The binder covered a surface made of an exposed, glycine-containing loop and the neighbouring strands and short helices, with several aromatic side chains among them. This surface belonged to a gamma-glutamylcyclotransferase AIG2-like domain-containing protein from Gammaproteobacteria.

Target sequence: MNKPEYLYHGTRKKLELLNPTQGVGYGVADNERGVYAVSDRELAIPFAISYRPLGDGAIFSVETSKRPPQIVLKDTDVDWNQVGYVYKVSSETFEQIDSEQWLSRVPVKPLEAEEIKPESYRGWIVYKSEI

Starting minibinder, 94 residues: SEAEAYYDSLSPKERAEIFKRAMKSILENGPPEVREAFSRYLEQQKGTFGYQASPVFTIPMLERLIELAKKYAPEDLKLMLVYRIEYNLEQAKQ

Backbone model:
Amino acid sequence: MNKPEYLYHGTRKKLELLNPTQGVGYGVADNERGVYAVSDRELAIPFAISYRPLGDGAIFSVETSKRPPQIVLKDTDVDWNQVGYVYKVSSETFEQIDSEQWLSRVPVKPLEAEEIKPESYRGWIVYKSEI
Amino acid sequence: SEAEAYYDSLSPKERAEIFKRAMKSILENGPPEVREAFSRYLEQQKGTFGYQASPVFTIPMLERLIELAKKYAPEDLKLMLVYRIEYNLEQAKQ
């Protein structure tokens, strides 16, 4: 499909410039070096939420097939007082690397920054019981 | 480090493939408690997008996973798996 004009990058860091970093993940696309972004702003939001494990069985996962995305937690606490950010970027330097992810191999200056307050996203969270 | 230089020498496809091969070997051949630990590690890797591959594990658990990887990962896959878990540990310390 056609390249969207804008993409979104979610992060816990306050940044003036988005620099390429080494991706580390399960899929081939997840191991690229670059600035990662998504075309759906809502998919960027979970990456702006800070959390910490409470034990060895902790889970923080995002169900991306739902809208809004569902954040599934087990033995994991959200850092409710820690704001994150979703950066809106031009898609100009990005190429699509899988169904949801876009990659820029050069630094990207954000067009806009949206402060993400975790409290506003409590409705996206589902807590799983221990087995 | 030697593990870091090795990891950096690999393509994204090689990194994904070697990780999957190492995990398959441990999950098929390891003792039950090792298989369970790495099953949880694998599950969390699948639950995140690549650009924030920071699984939600405690520092002690990541340190344990490194020790287990050194002991149970196939020799030809060991450096990559250890580096990857060390990367997660470094992220957890931040």
């Amino acid at each position: 499909m056609n390249k969207p004009e804008y993409l979104y990058h979610g992060t816990r860091k306050k940044l003036e410039l988005l620099n390429p970093t080494q991706g580390v993940g399960y899929g081939v696309a997840d191991n690229e070096r670059g600035v990662y972004a998504v075309s759906d702003r809502e998919l960027a939001i979970p990456f702006a939420i800070s959390y910490r494990p409470l034990g060895d069985g902790a889970i923080f996962s995002v169900e991306t097939s739902k809208r809004p995305p569902q954040i599934v937690l087990k033995d994991t606490d959200v850092d409710w007082n820690q704001v994150g950010y979703v950066y809106k970027v031009s898609s100009e330097t990005f190429e699509q690397i899988d169904s949801e992810q876009w990659l820029s191999r050069v630094p990207v200056k954000p067009l806009e920054a949206e402060e993400i307050k975790p409290e506003s996203y409590r409705g996206w969270i589902v807590y799983k019981s221990e087995i | 480090s030697e593990a870091e230089a090795y990891y950096d020498s690999l393509s994204p496809k090689e990194r994904a493939e070697i990780f999957k091969r190492a995990m398959k070997s441990i999950l098929e051949n390891g003792p039950p408690e090792v298989r369970e630990a790495f099953s949880r590690y694998l599950e969390q890797q699948k639950g995140t997008f690549g650009y924030q591959a920071s699984p939600v594990f405690t520092i002690p658990m990541l340190e344990r996973l490194i020790e287990l990887a050194k002991k149970y990962a196939p020799e030809d896959l060991k450096l990559m798996l250890v580096y990857r878990i060390e990367y997660n540990l470094e992220q957890a310390k931040q």

All structures, and all gains, losses and neutral effects reported here, were computational estimates rather than measurements. Each round changed binder residues in the running best, initially the starting design, and changes were carried forward only where stated.

## Round 1: Y51->H

Binder loop residue Y51 lay against target H9, Y36 and F47. The predicted change in binding for Y51->H was essentially none. Histidine touched target D30 and Y36 and hydrogen-bonded to Q101, apparently trading one set of contacts for another of similar worth.

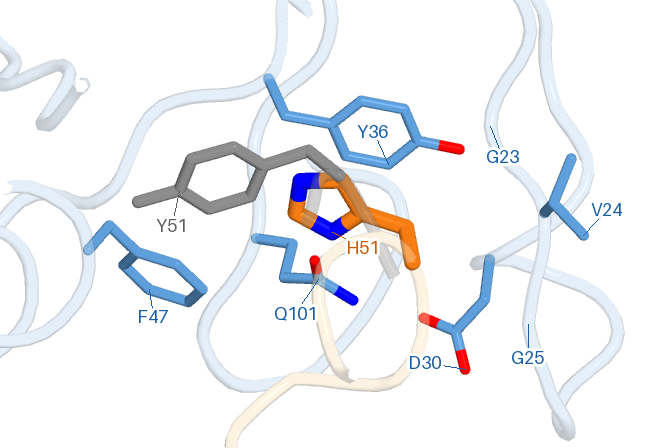
Y51->H, with the old side chain in gray, the new one in orange, and target residues including D30, Y36, F47 and Q101 in blue. These views use one predicted model apiece and draw its polar contacts as dashes; only those that persist from model to model count as bonds in the text.

## Round 2: F49->P

In the same loop, F49 contacted target F47, T64 and E100. The computed verdict on F49->P was reduced binding. The variant could not be placed reliably, so the loss of aromatic packing was only a plausible cause.

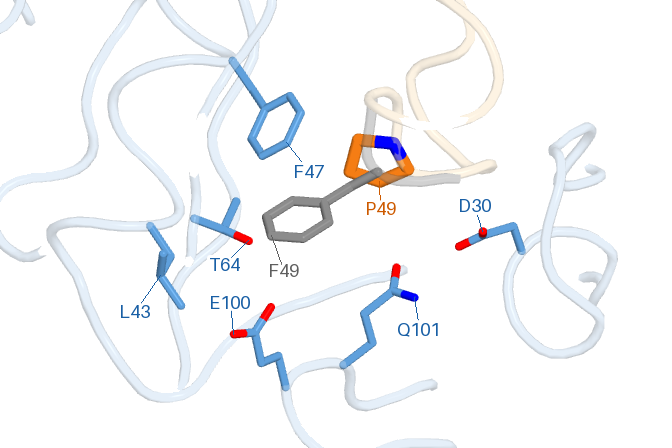
F49->P with target F47, T64 and E100.

## Round 3: P12->A and Y51->H

P12, in binder helix 2, rested on target N31 and E32, while Y51 met target H9, Y36 and F47. Together, P12->A and Y51->H strengthened predicted binding, and both were carried forward. Alanine added target V28, histidine touched only Y36, and binder G50, R84 and Y87 gained hydrogen bonds. Since Y51->H alone had been neutral, the gain probably required alanine, by itself or in combination.

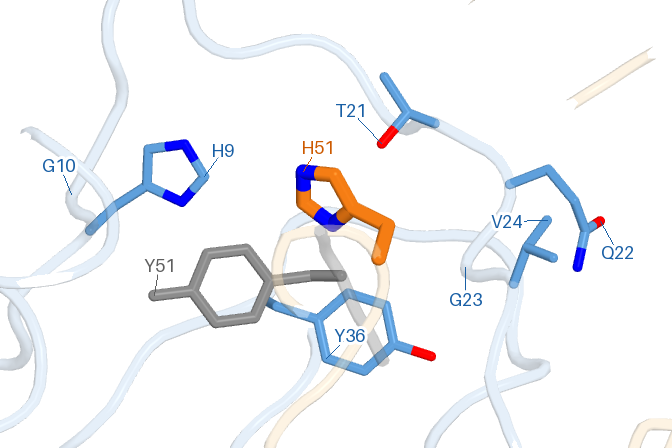
Y51->H with target H9, G10 and Y36.

## Round 4: A12->E

Binder A12 sat against target V28, N31 and E32. After A12->E, the binder showed a large loss in predicted affinity relative to the running best. No dependable pose emerged, but a longer, acidic side chain may have been crowded here or repelled by target E32.

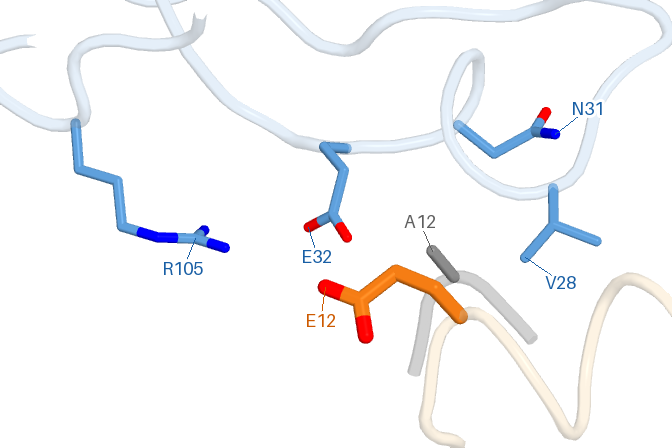
A12->E with target V28, N31 and E32.

## Round 5: R84->T

From binder helix 5, R84 touched target V24 and hydrogen-bonded to N31 and the G25 backbone. With R84->T, the modelled affinity fell. Threonine only grazed target V24 and was presumably too short to reach either hydrogen-bond partner.

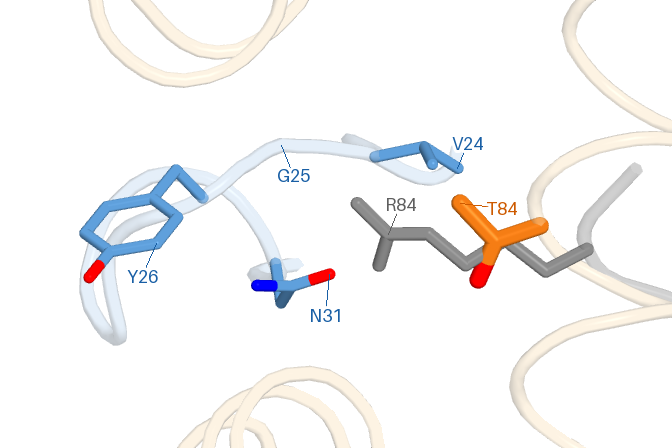
R84->T with target V24, G25 and N31.

## Round 6: G47->H

G47, in binder helix 3, had no consistent contact with the target. The predicted effect of G47->H was an increase in binding, and the change was kept. Histidine met target I59, and binder Q44 and Q45 gained contacts, although helix 2 lost some. Adding a side chain probably let the binder use more of the target's strand surface.

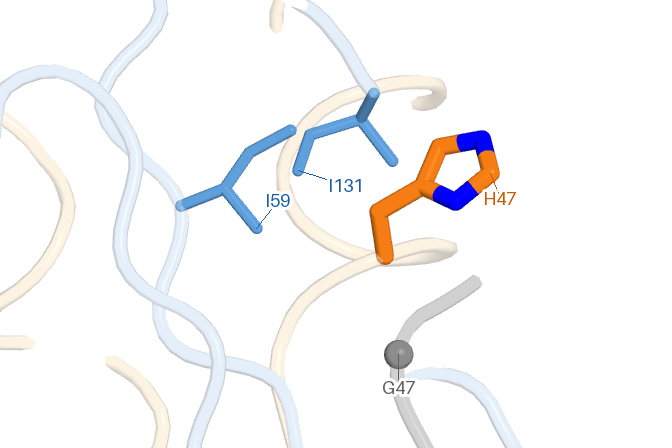
G47->H with target I59 and I131, the old binder superimposed on the new pose.

## Round 7: H51->Y

Binder H51 now touched target D30, Y36 and F47 and shared a backbone hydrogen bond with V24. The verdict on H51->Y was reduced predicted binding. Tyrosine contacted target H9 and Y36 but lacked that bond. Unlike in round 1, histidine was preferred, suggesting that its value depended on the rest of the binder.

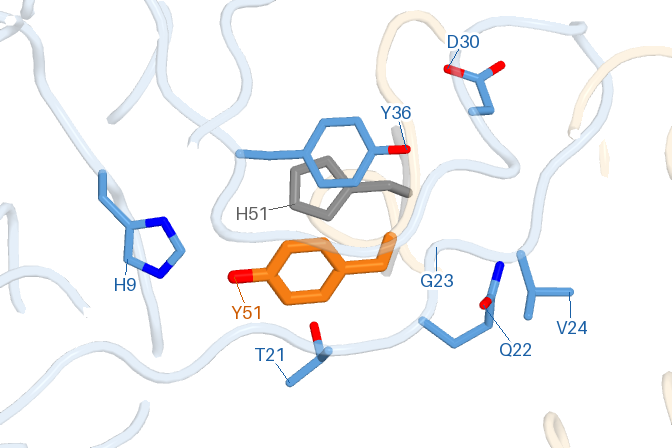
H51->Y with target H9, V24, D30 and Y36.

## Round 8: Y87->I

Y87, in binder helix 5, lay on target Q22 and V24 and hydrogen-bonded to the Q22 backbone. Y87->I greatly strengthened predicted binding and joined the running best. Isoleucine kept both partners without the hydrogen bond, while binder F19, Q45 and H47 gained contacts with target Y26, V24 and S61, respectively. A compact aliphatic group may have fitted the valine better and let the helices settle.

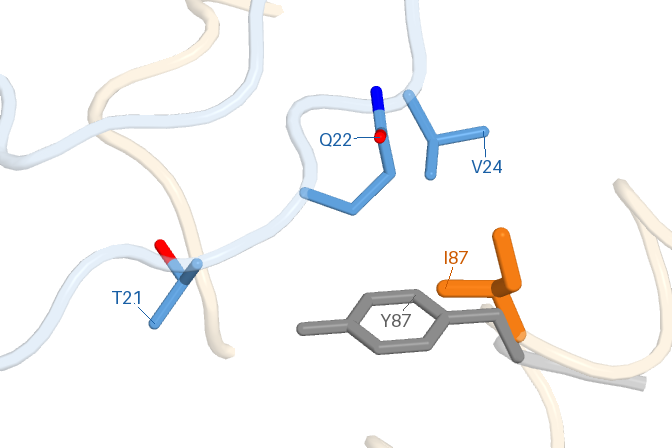
Y87->I with target T21, Q22 and V24.

## Round 9: T58->L

Binder loop residue T58 rested on target P53. After T58->L, the computed affinity was far below that of the running best. The pose was too uncertain to assign contacts, though leucine may have been too bulky for this site.

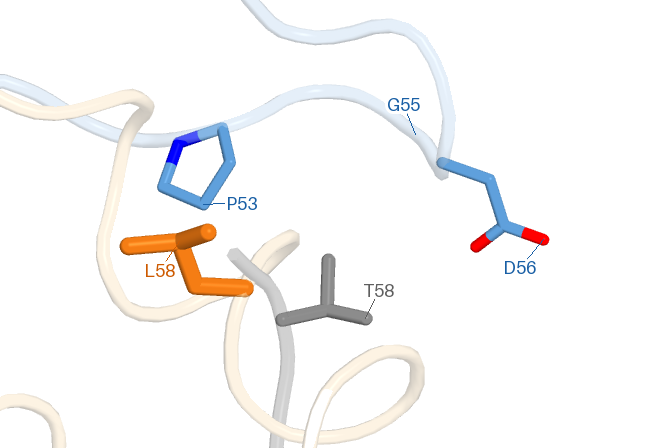
T58->L with target P53, G55 and D56, the variant superimposed on the earlier design's pose.

## Round 10: H51->Y

By this stage binder H51 nestled among target H9, Y36, A37, V38, A44 and F47, hydrogen-bonding to the G10 backbone and, through its own backbone, to Q101. With H51->Y, the predicted affinity fell. Tyrosine retained only target H9, Y36 and F47, suggesting that the smaller, nitrogen-bearing ring better suited this pocket.

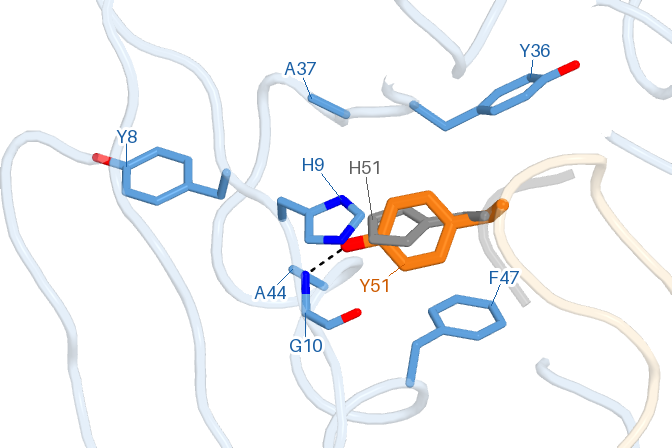
H51->Y with target H9, G10, Y36 and F47.

## Round 11: R15->Y

R15, in binder helix 2, contacted target Q22 and N31 and hydrogen-bonded to the N31 backbone. The computed result for R15->Y was a large decrease in binding. Tyrosine found no lasting partner, the pose shifted, and binder F19 and L42 left target Y26. Arginine therefore seemed to help hold the binder against this loop.

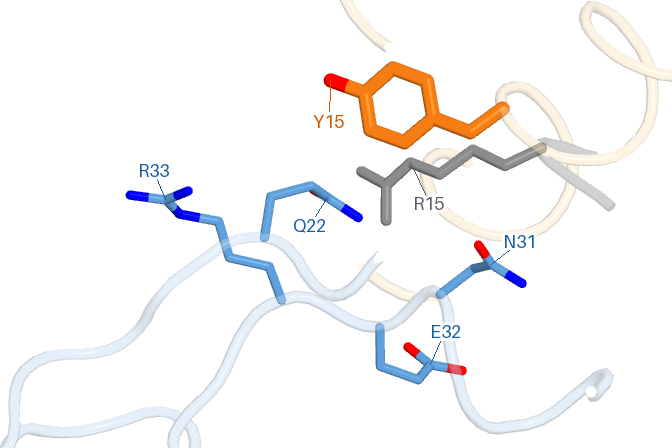
R15->Y with target Q22, N31, E32 and R33.

## Round 12: G50->I

The backbone of binder loop residue G50 hydrogen-bonded to target D30 and Q101. The modelled verdict on G50->I was sharply reduced binding. Isoleucine touched target T64 and made neither bond, probably because a branched residue could not adopt glycine's conformation or approach as closely.

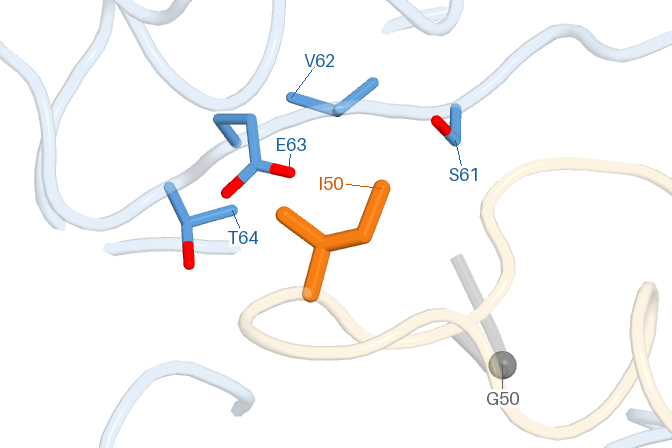
G50->I with target V62 and T64, the old binder superimposed on the new pose.

## Round 13: R15->T and R84->H

Both binder arginines hydrogen-bonded to target N31, and R84 also to the target G25 backbone. R15->T with R84->H greatly weakened predicted binding. Threonine still touched target N31 and histidine V24, but those bonds were gone. Shorter reach was a likely cause, although the two effects could not be separated.

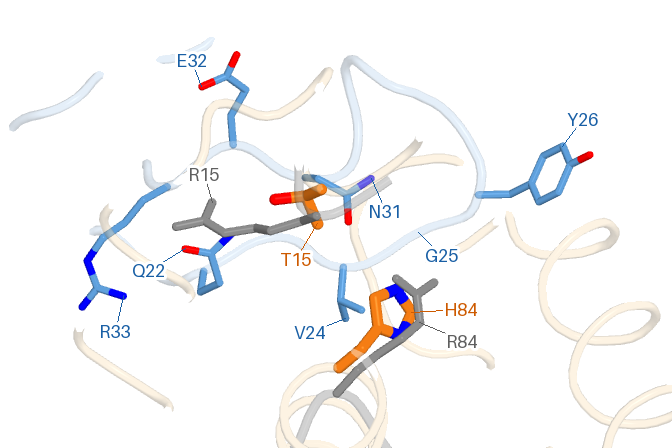
R15->T and R84->H with target Q22, V24, G25 and N31.

## Round 14: T48->V and F49->P

In the binder loop, T48 brushed target V24, G25 and D30, while F49 contacted target F47, T64 and Q101. After T48->V and F49->P, the binder showed a loss in expected affinity. Valine made no stable contact, proline kept only target F47, and binder G50 lost its hydrogen bonds. The pair may have distorted the loop.

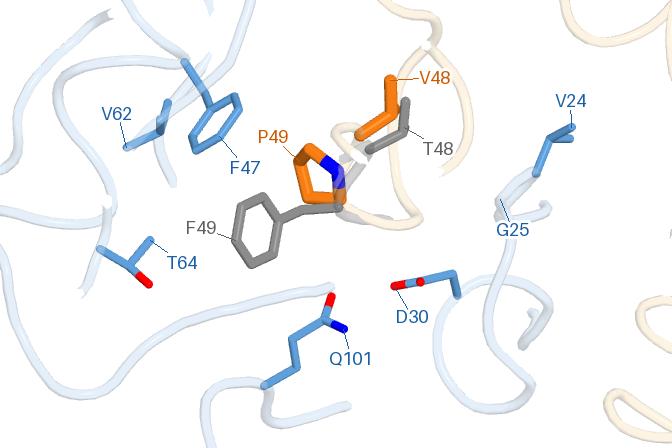
T48->V and F49->P with target V24, D30, F47 and Q101.

## Round 15: H51->Y and Q52->S

Binder H51 occupied its pocket, and neighbouring Q52 lay against target F47 and F60. With H51->Y and Q52->S, the computed affinity fell. Tyrosine met only target H9, Y36 and F47, and serine scarcely reached F47. Tyrosine alone had been unfavorable in round 10, so serine's contribution remained unclear.

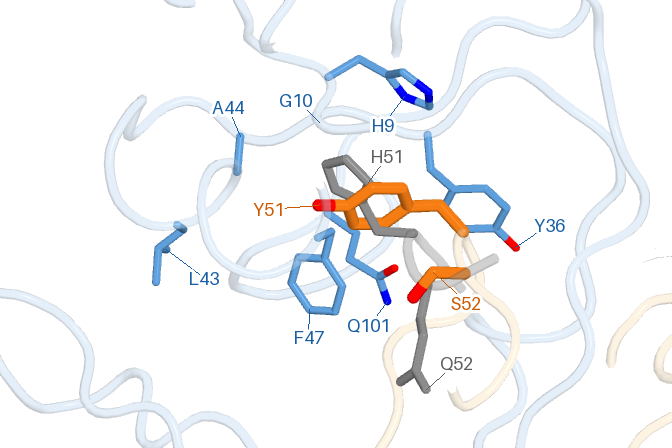
H51->Y and Q52->S with target H9, Y36 and F47.

## Round 16: Q44->Y

Q44, in binder helix 3, lightly touched target A58, I59 and F60. The predicted effect of Q44->Y was a large decrease in binding. Tyrosine had no regular partner, binder H47 left target S61, and binder G50 lost its hydrogen bonds. The bulky ring may have disturbed the nearby loop indirectly.

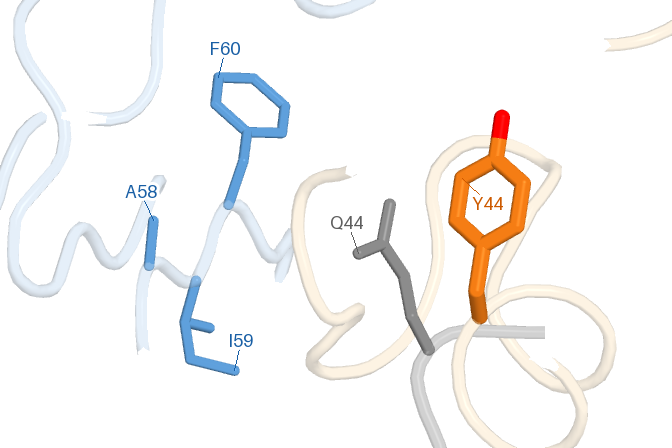
Q44->Y with target A58, I59 and F60.

## Round 17: F49->P

Binder F49 still contacted target F47, T64 and Q101. The verdict on F49->P alone was again reduced predicted binding. Proline retained only target F47, and binder H51 lost its contact with target H9 and its bond to G10. Proline's rigid backbone probably compounded the loss of the aromatic ring.

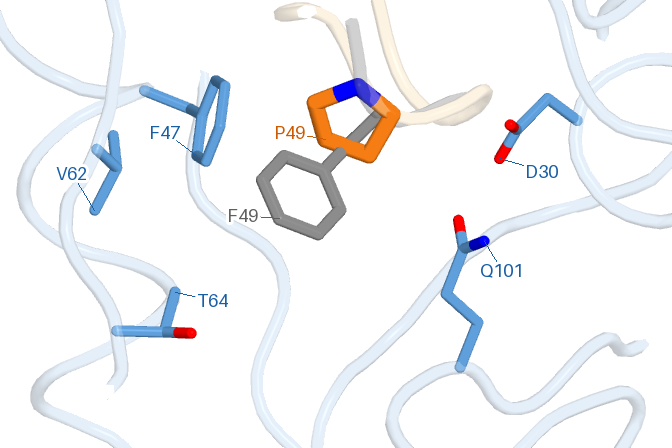
F49->P with target F47, T64 and Q101.

## Round 18: N88->I

N88, in binder helix 5, only skimmed target V24. N88->I weakened modelled binding. Isoleucine packed against that valine, but binder Q45 lost its own contact there and F19 left target Y26. The local gain may have come at the expense of the surrounding fit.

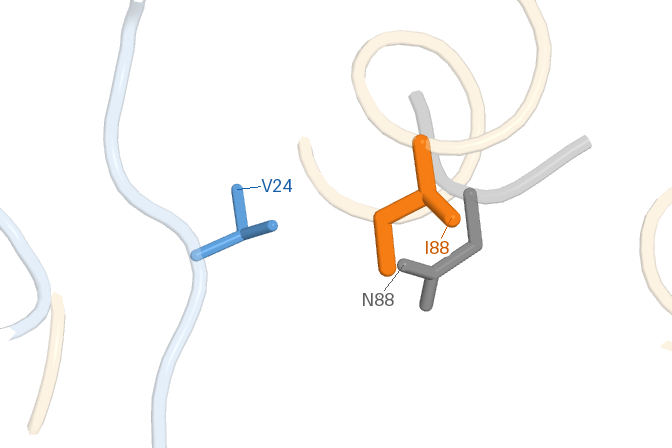
N88->I with target V24.

## Round 19: Y41->M

Y41, in binder helix 3, made marginal contact with target V24. After Y41->M, the binder showed a large loss in predicted affinity. Methionine did not engage the target consistently, and contacts elsewhere were rearranged. The local contacts did not explain so large an effect.

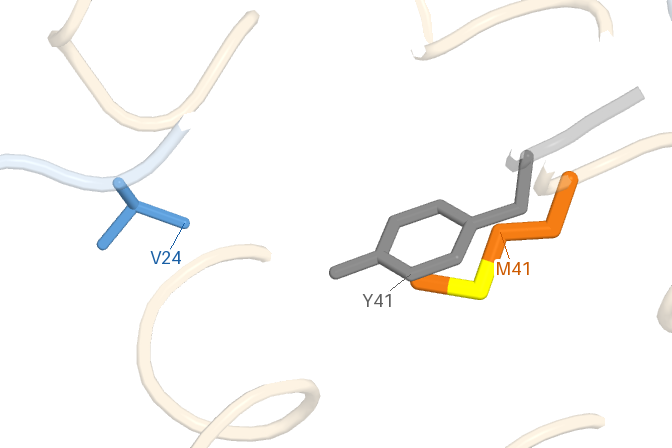
Y41->M with target V24.

## The design and its target

The best design overall came from round 8 and carried P12->A, G47->H, Y51->H and Y87->I. It was predicted to bind far better than the start, with a confidently modelled interface.

Final sequence: SEAEAYYDSLSAKERAEIFKRAMKSILENGPPEVREAFSRYLEQQKHTFGHQASPVFTIPMLERLIELAKKYAPEDLKLMLVYRIEINLEQAKQ

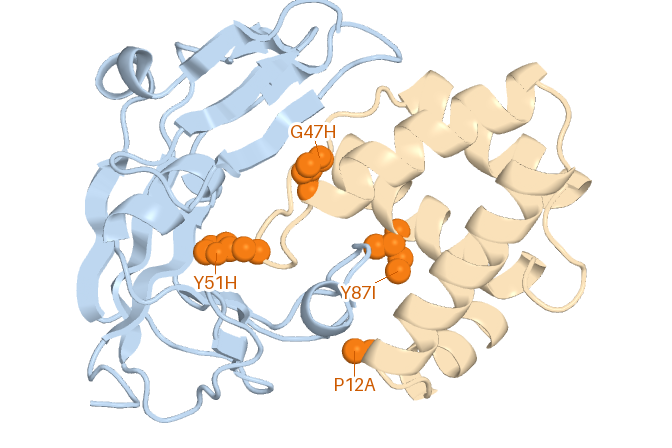
The final complex, with the target in pale blue, the binder in pale orange, and side chains that differ from the start as orange spheres.

The predictions favored a binder loop seated against target Y36, F47 and Q101. In that loop they preferred an aromatic ring at 49, glycine at 50 for its backbone hydrogen bonds and, once the other changes were present, histidine at 51. Nearby, they favored histidine over glycine at binder position 47 and threonine over leucine at 58.

Along the target stretch from Q22 to E32, they favored a small alanine at binder position 12, long hydrogen-bonding arginines at 15 and 84, and a compact hydrophobic isoleucine at 87, with binder F19, L42 and K46 against target Y26.

They disfavored glutamate at binder position 12, proline at 49, a branched residue at 50 and the tested replacements for either arginine. Binder Y41, Q44 and N88 made little contact, yet the change tried at each lowered predicted binding, so the predictions favored keeping these peripheral residues as well.